Reading a nanobody interface with the UPF0102 protein A2907_02815

The target is the UPF0102 protein A2907_02815 from the Parcubacteria group, or possibly one domain of it. Its site combines a helical surface with part of a strand and nearby loops. The binder is a nanobody of 121 residues, numbered sequentially and not by an antibody scheme. All structures and outcomes here come from modelling, and none has been checked by experiment.

Target sequence: MDNITTGKYGENLATEFLMKKGYRILERNFKKPWGELDIIAEHGSDIIFIEVKTQNKDNRFFIKPEENITPFKKKQLIKSAGGYLAFKRRLDNKWRIDVIAVELSVGGISDIRHIENAVTE

Starting nanobody: QVQLVESGGGLVQAGGSLRLSCAASGFTFSNVILRWYRQAPGKEREWVAAIDGDTGSTYYADSVKGRFTISRDNAKNTVYLQMNSLKPEDTAVYYCNVLYFLNPNFVREYWGQGTQVTVSA

The predicted pose of the binder on its target:
């Protein structure tokens, strides 16, 4: 499975996982020239922006997906989230950024982890 | 308090050039995305250009690529829009906009009052 297909599969799995947890999916793959967001959901009164990180666990150089969130990527996620909120006129809404880590193996899904409020600075 | 004041609009012949300025006060150009929007009579406001205050990366709507250039002068706290090869369809009120990140989880948006650009055939 190539990197593009793996990413899409992981995002679909994350979407299903969120729905089972009672999240309402508002949008997927929100793109603007200055930023993009994988999944945008609502849970209670909060808007939750989800970055999905997918990796094959059986890769020889495996590193847990959530461990690769750089300070640069964190800032880009904040800017993208802010852009969405401004676009939808929801800047006063409570919001957070979560990460869903999807680990895959030859036999299918190895693990799905939900890291709430993963970007705070 | 944040203020944005546009200037430099006016009447110009098709093929001509104008430079718009947006003088900003109440913030510096860190943790911001600086943007230009325009609104023609009877049309929805549309995005024109953006510059990331931290990285300096620039972005343009397809309708203005190659003709317009966004820039900034941090010492003067001013954003510019250089408009070349102007067309009658560029006629609009041009607005300066700032998406400002007060902290990682809190975002604000500010608008200027606008400046008229009229391009005659």
């Amino acid at each position: 499975m190539d990197n593009i297909t793996t990413g899409k599969y992981g995002e679909n799995l994350a979407t299903e996982f969120l729905m089972k947890k009672g999240y309402r999916i508002l949008e997927r793959n929100f793109k603007k020239p200055w930023g993009e967001l994988d999944i945008i959901a609502e849970h209670g009164s909060d808007i939750i922006f989800i970055e999905v990180k997918t990796q094959n666990k059986d890769n020889r150089f495996f590193i847990k997906p959530e461990e690769n969130i750089t300070p640069f990527k964190k800032k880009q996620l904040i800017k993208s989230a802010g852009g969405y909120l401004a676009f939808k006129r929801r800047l006063d809404n409570k919001w957070r950024i979560d990460v869903i880590a999807v680990e895959l193996s030859v036999g299918g899904i190895s693990d799905i982890r939900h890291i709430e409020n993963a970007v705070t600075e | 308090q944040v203020q944005l004041v546009e200037s430099g609009g006016g009447l110009v012949q098709a093929g001509g050039s104008l430079r718009l300025s947006c003088a900003a006060s109440g913030f510096t150009f860190s943790n911001v995305i600086l943007r230009w929007y325009r609104q023609a009579p009877g049309k929805e406001r549309e995005w024109v250009a953006a510059i990331d205050g931290d990285t300096g990366s620039t972005y343009y709507a397809d309708s203005v690529k190659g003709r317009f250039t966004i820039s900034r002068d941090n010492a003067k706290n001013t954003v510019y829009l250089q408009m070349n090869s102007l067309k009658p369809e560029d006629t609009a009120v041009y607005y300066c906009n700032v998406l400002y990140f007060l902290n990682p989880n809190f975002v604000r948006e500010y608008w200027g009052q606008g400046t008229q650009v009229t391009v005659s055939a």

The target offers Ile78, Lys79, Gly82, Gly83 and Ala86 on the helical surface, Trp95 on the strand, and Pro33, Trp34 and Leu91 in loops. At the start, the nanobody's CDR3 covers the helix and reaches Trp95, CDR1 and CDR2 meet the target's Lys75 and Lys79, and several side chains gather around its Trp34. Each variant is built on and compared with the incumbent, the best design so far.

What happens on changing glutamate 109 to asparagine in CDR3? Prediction: the variant binds more weakly in the model. Glu109 only grazes the target's Ala86 and Leu91, and the variant has no dependable placement on the target. Such faint contacts do not explain the loss.

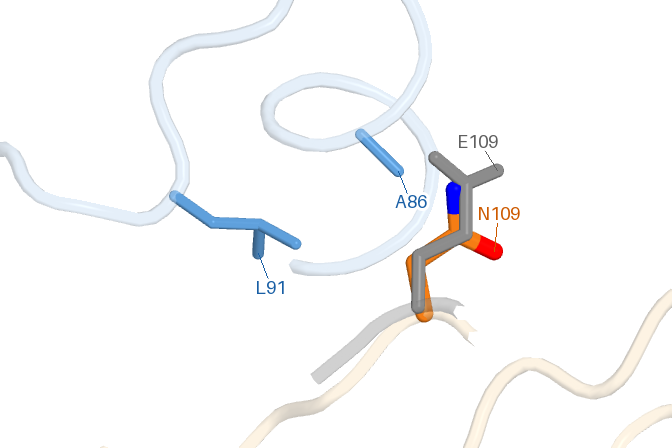
Glutamate 109 to asparagine near the target's Ala86 and Leu91, with the old side chain gray, the new one orange and target residues blue. Only one of the repeated predictions is pictured each time, with dashes for its possible hydrogen bonds; the text follows the consensus of the predictions, so the two can differ.

How does isoleucine 33 to threonine in CDR1 fare together with phenylalanine 106 to arginine in CDR3? Prediction: the pair is far inferior by the score. Ile33 rests against the target's Trp34 and Lys79, while Phe106 has no lasting contact. The model cannot position the variant with confidence. Threonine offers less nonpolar surface than isoleucine, but this variant alone cannot assign the blame.

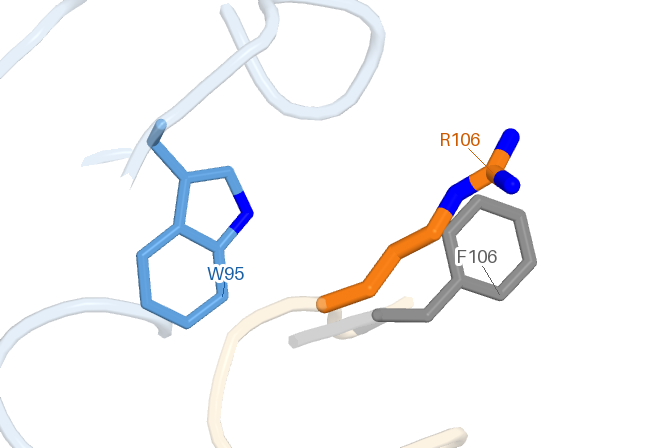
Phenylalanine 106 to arginine near the target's Trp95, overlaid on the earlier design's pose.

What does tyrosine 59 to serine do in CDR2? Prediction: the modelled interaction gets weaker. Tyr59 lies against the target's Pro33 and Trp34, both rings that pair well with an aromatic side chain. Serine keeps a hydroxyl but gives up the ring, which probably explains why the binding arrangement becomes uncertain.

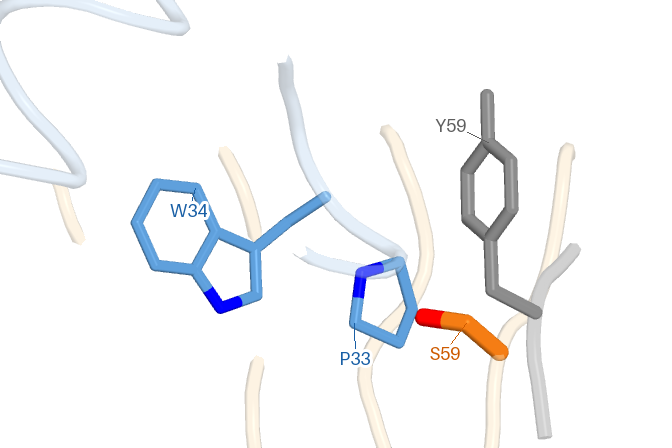
Tyrosine 59 to serine beside the target's Pro33 and Trp34.

What follows from asparagine 105 to methionine in CDR3? Prediction: computed affinity is essentially unchanged, and the incumbent stays. Asn105 only brushes the target's Thr120, and methionine finds no regular partner. Little appears to be lost or gained by exchanging the amide for a nonpolar chain.

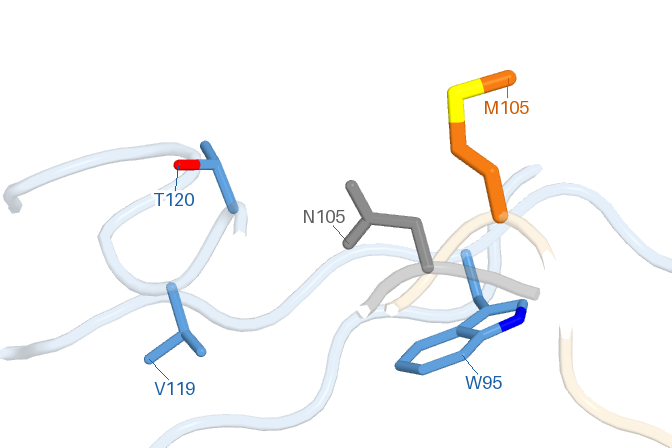
Asparagine 105 to methionine near the target's Trp95, Val119 and Thr120.

How does the design respond to leucine 99 to methionine in CDR3? Prediction: it is expected to bind worse. Leu99 sits against the target's Gly82, where the absence of a side chain lets a partner approach the helix backbone. With methionine, no reliable complex emerges. The two residues are similarly nonpolar, so leucine's compact, branched shape may be what fits.

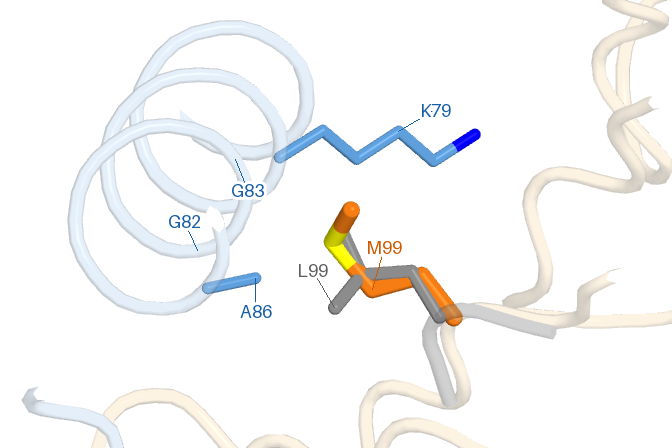
Leucine 99 to methionine beside the target's Lys79, Gly82, Gly83 and Ala86.

What is the effect of phenylalanine 101 to aspartate in CDR3? Prediction: modelled affinity falls steeply. Phe101 leans on the target's Ile78 and Lys79, and the aspartate variant has no clear position on the target. An acid might seem a natural partner for lysine, but the result suggests that this spot needs a ring to cover nonpolar carbon.

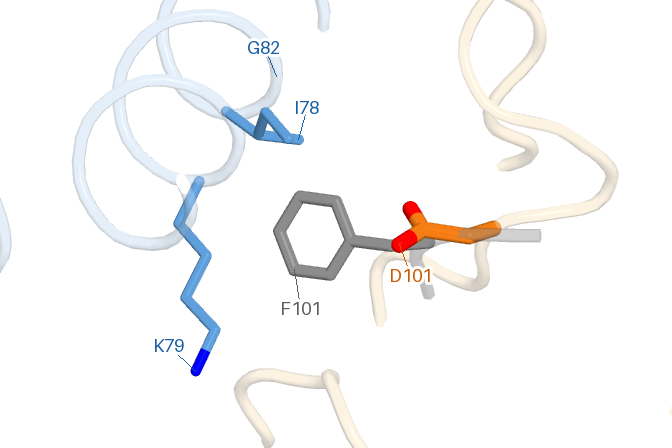
Phenylalanine 101 to aspartate by the target's Ile78, Lys79 and Gly82, superposed on the earlier design's pose.

What about asparagine 31 to glutamate in CDR1? Prediction: the variant is expected to bind much more weakly. Asn31 forms a hydrogen bond with the target's Lys75. Glutamate could in principle make a salt bridge there, yet the model settles on no arrangement. Extra length, or repulsion from the nanobody's own Asp52 and Asp54, may be responsible.

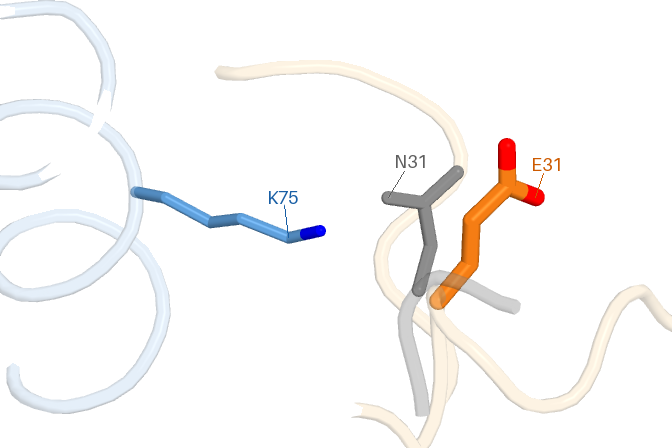
Asparagine 31 to glutamate next to the target's Lys75.

What comes of combining leucine 99 to tryptophan with proline 104 to phenylalanine in CDR3? Prediction: the variant is inferior by the score. Leu99 meets the target's Gly82, and Pro104 meets its Ile78 and Thr120. Neither new ring can be placed reliably. Tryptophan may crowd the helix and losing proline may loosen the loop, but the effects cannot be separated.

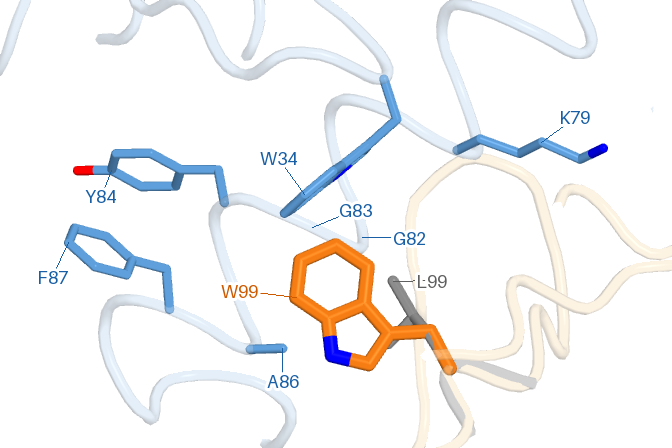
Leucine 99 to tryptophan among target residues including Trp34, Lys79, Gly82 and Ala86, laid onto the earlier design's pose.

Where does valine 32 to arginine in CDR1 lead? Prediction: computed affinity falls. Val32 has no persistent contact with the target, yet the variant's docking is uncertain. The contacts offer no explanation, though a long, charged side chain could disturb the loop that carries the nanobody's Asn31 and Ile33.

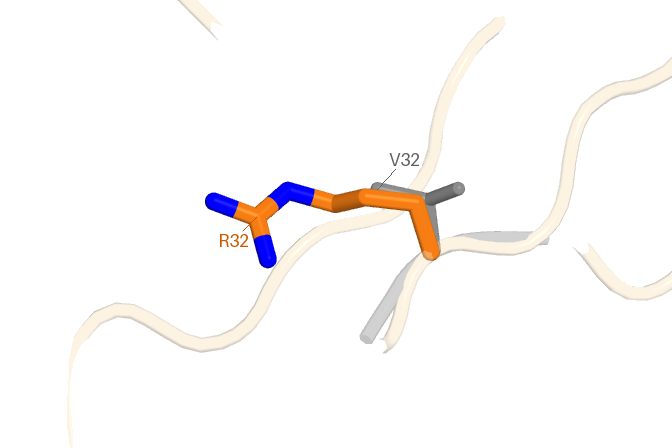
Valine 32 to arginine on the earlier design's pose, with no target residue near enough to draw.

How do leucine 99 to phenylalanine and asparagine 105 to tryptophan behave together in CDR3? Prediction: the modelled interaction gets much weaker. The original residues touch the target's Gly82 and, faintly, Thr120, while the variant yields no trustworthy complex. Position 105 has already tolerated methionine, which casts suspicion on position 99, but tryptophan is bulkier and could do its own harm.

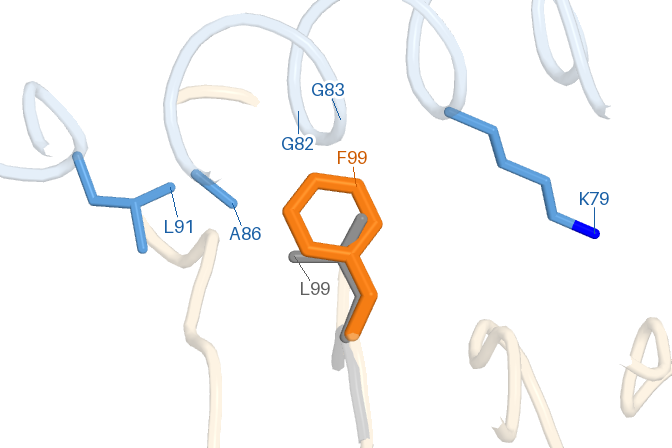
Leucine 99 to phenylalanine near the target's Lys79, Gly82, Gly83, Ala86 and Leu91, overlaid on the earlier design's pose.

What results from aspartate 54 to tyrosine in CDR2 with phenylalanine 101 to leucine in CDR3? Prediction: this variant is expected to bind far worse. Asp54 makes a salt bridge with the target's Lys75, and Phe101 covers its Ile78 and Lys79. The mutations remove both the charge and the flat ring, and the pose becomes doubtful. Either loss could be responsible.

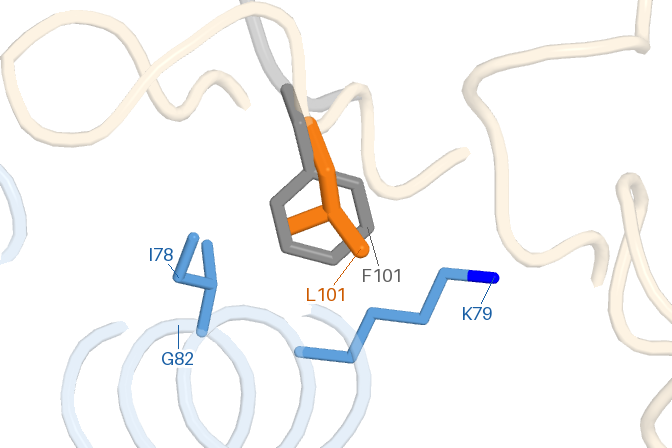
Phenylalanine 101 to leucine by the target's Ile78, Lys79 and Gly82, placed on the earlier design's pose.

And proline 104 to aspartate with glutamate 109 to leucine, both in CDR3? Prediction: modelled affinity drops sharply. Pro104 lies against the target's Ile78 and Thr120, and Glu109 skims its Ala86 and Leu91. The variant cannot be docked with confidence. A charge beside Ile78 is a plausible cost, although position 109 has also proved sensitive on its own.

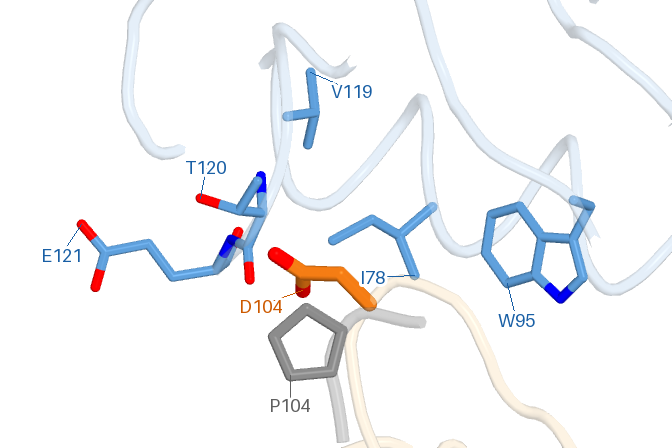
Proline 104 to aspartate near the target's Ile78, Trp95, Val119, Thr120 and Glu121, superposed on the earlier design's pose.

What does the model make of leucine 99 to aspartate in CDR3? Prediction: the variant is far inferior by the score. Leucine's contact with the target's Gly82 gives way to an unresolved arrangement. Burying a carboxylate against this uncharged patch of helix would be costly, which may explain a larger loss than methionine causes.

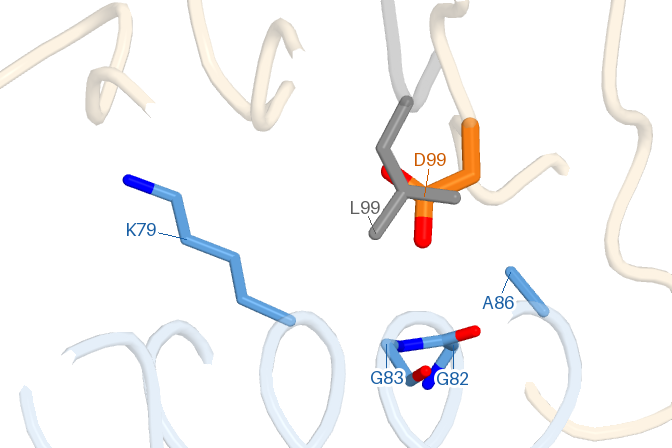
Leucine 99 to aspartate beside the target's Lys79, Gly82, Gly83 and Ala86.

How does threonine 55 to isoleucine in CDR2 fare with arginine 108 to histidine in CDR3? Prediction: the computed interaction gets weaker. Thr55 has no regular partner on the target, Arg108 makes only glancing contact with its Leu91, and the variant's placement is unreliable. These sparse contacts neither explain the result nor single out a mutation.

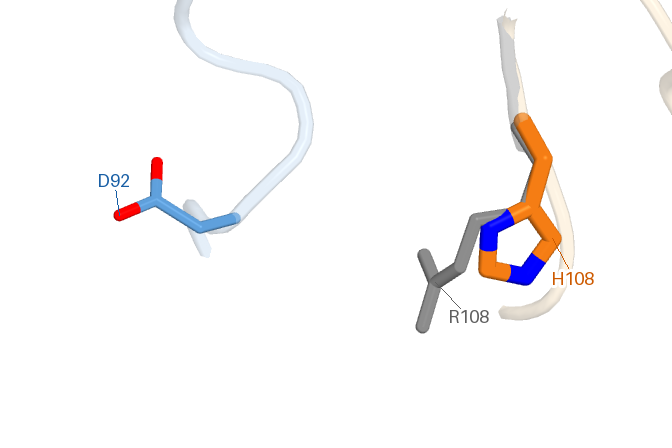
Arginine 108 to histidine near the target's Asp92.

What happens with isoleucine 33 to aspartate in CDR1 and leucine 99 to threonine in CDR3? Prediction: the design is expected to bind much more weakly. Ile33 against the target's Trp34 and Lys79, and Leu99 against its Gly82, both give way to polar residues, and no convincing complex forms. Lost nonpolar packing is the likely cause, though each mutation's share is unknown.

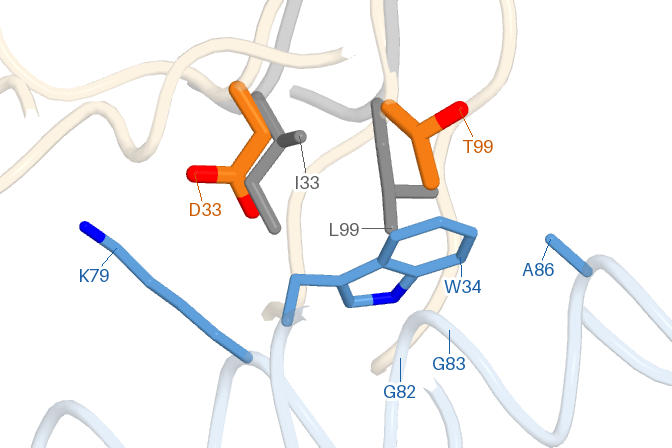
Isoleucine 33 to aspartate and leucine 99 to threonine near the target's Trp34, Lys79, Gly82, Gly83 and Ala86, on the earlier design's pose.

What does phenylalanine 106 to arginine in CDR3 do alone? Prediction: modelled affinity rises greatly, and this variant becomes the incumbent. Phe106 has no consistent contact, and Arg106 only just reaches the target's Trp95, too little to explain the gain. Other contacts shift, however. The nanobody's Asp52 now packs against the target's Lys79, Phe101 extends to Gly82, and Leu99 trades Gly82 for Ala86. Meanwhile, Asn31 loses its hydrogen bond to the target's Lys75, and Ile33 leaves Trp34.

Arginine is more at home in water than phenylalanine and may help the loop settle differently. The result also points to threonine 33 as the damaging member of the earlier pair.

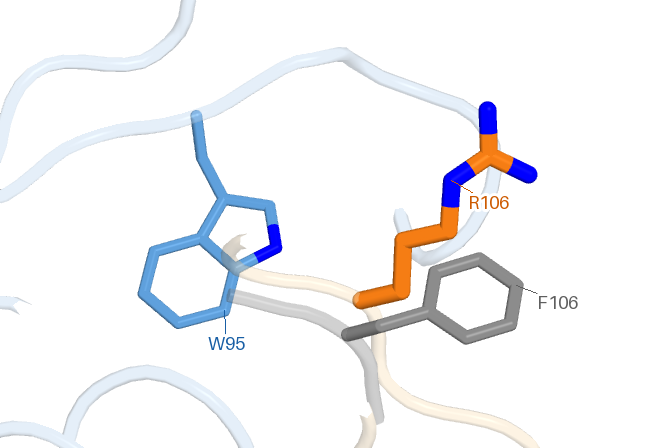
Phenylalanine 106 to arginine near the target's Trp95.

With Arg106 in place, what is the effect of phenylalanine 101 to aspartate? Prediction: the variant is far inferior by the score. Phe101 now spans the target's Ile78, Lys79 and Gly82, and aspartate again leaves the complex poorly defined. The same outcome in both backgrounds supports a need for nonpolar cover here.

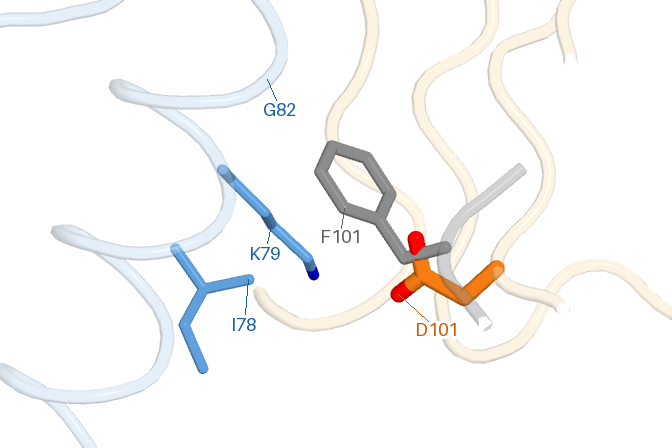
Phenylalanine 101 to aspartate by the target's Ile78, Lys79 and Gly82, overlaid on the earlier design's pose.

What comes of tyrosine 100 to arginine with valine 107 to alanine in CDR3? Prediction: the variant is expected to bind more tightly and takes over as incumbent, keeping Arg106. Neither residue at position 100 holds a steady contact. Val107 presses on the target's Leu91 and Trp95, whereas alanine touches them only lightly. The nanobody's Leu99 regains the target's Gly82 and adds Leu91, while its Asn103 and Glu109 lose packing against Glu121 and Leu91, respectively. Alanine may make room for Leu99, or arginine may suit the loop, but neither mutation is tested alone.

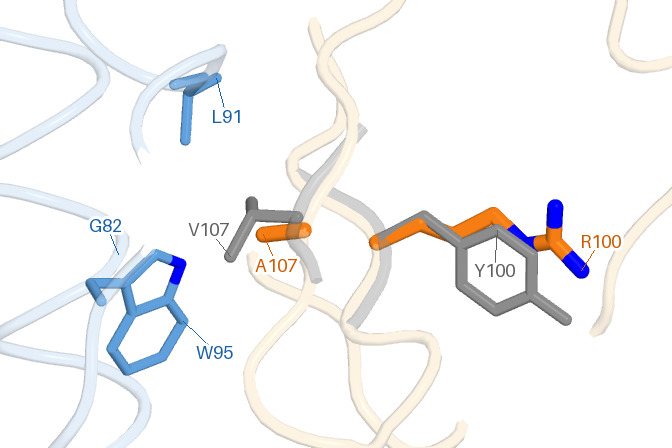
Valine 107 to alanine and tyrosine 100 to arginine, with the target's Gly82, Leu91 and Trp95.

The best design overall therefore carries Arg100, Arg106 and Ala107. It is predicted to bind far better than the starting nanobody, with moderate confidence in the modelled interface.

Final nanobody: QVQLVESGGGLVQAGGSLRLSCAASGFTFSNVILRWYRQAPGKEREWVAAIDGDTGSTYYADSVKGRFTISRDNAKNTVYLQMNSLKPEDTAVYYCNVLRFLNPNRAREYWGQGTQVTVSA

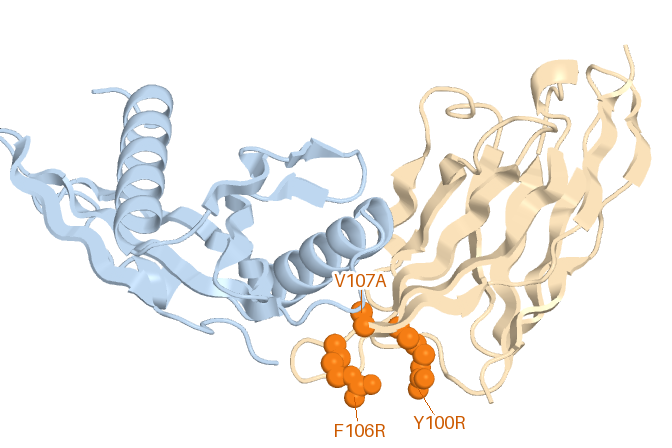
The whole final complex, with the target pale blue, the nanobody pale orange and side chains that differ from the start as orange spheres.

The predictions favor close nonpolar cover of the target's helix. That means a branched leucine at nanobody position 99 against Gly82, Ala86 and Leu91, and an aromatic ring at 101 across Ile78, Lys79 and Gly82. The target's Pro33 and Trp34 are met by Tyr59 and the framework's Trp47, although the latter is never varied. The target's Lys79 takes both packing, from Ile33 and Asp52, and salt bridges, from Asp52 and Asp54. The nanobody's Asn105 hydrogen bonds with the target's Trp95 through backbone groups, so its side chain may matter less.

Away from these main contacts, the predictions favor arginine at 106, and arginine at 100 together with alanine at 107. They argue against acids at 31, 99 and 101, small polar residues at 33 and 59, and even a conservative replacement of Leu99. Positions 32 and 109 are also best left alone, since slight or absent contact with the target does not make a residue free to change.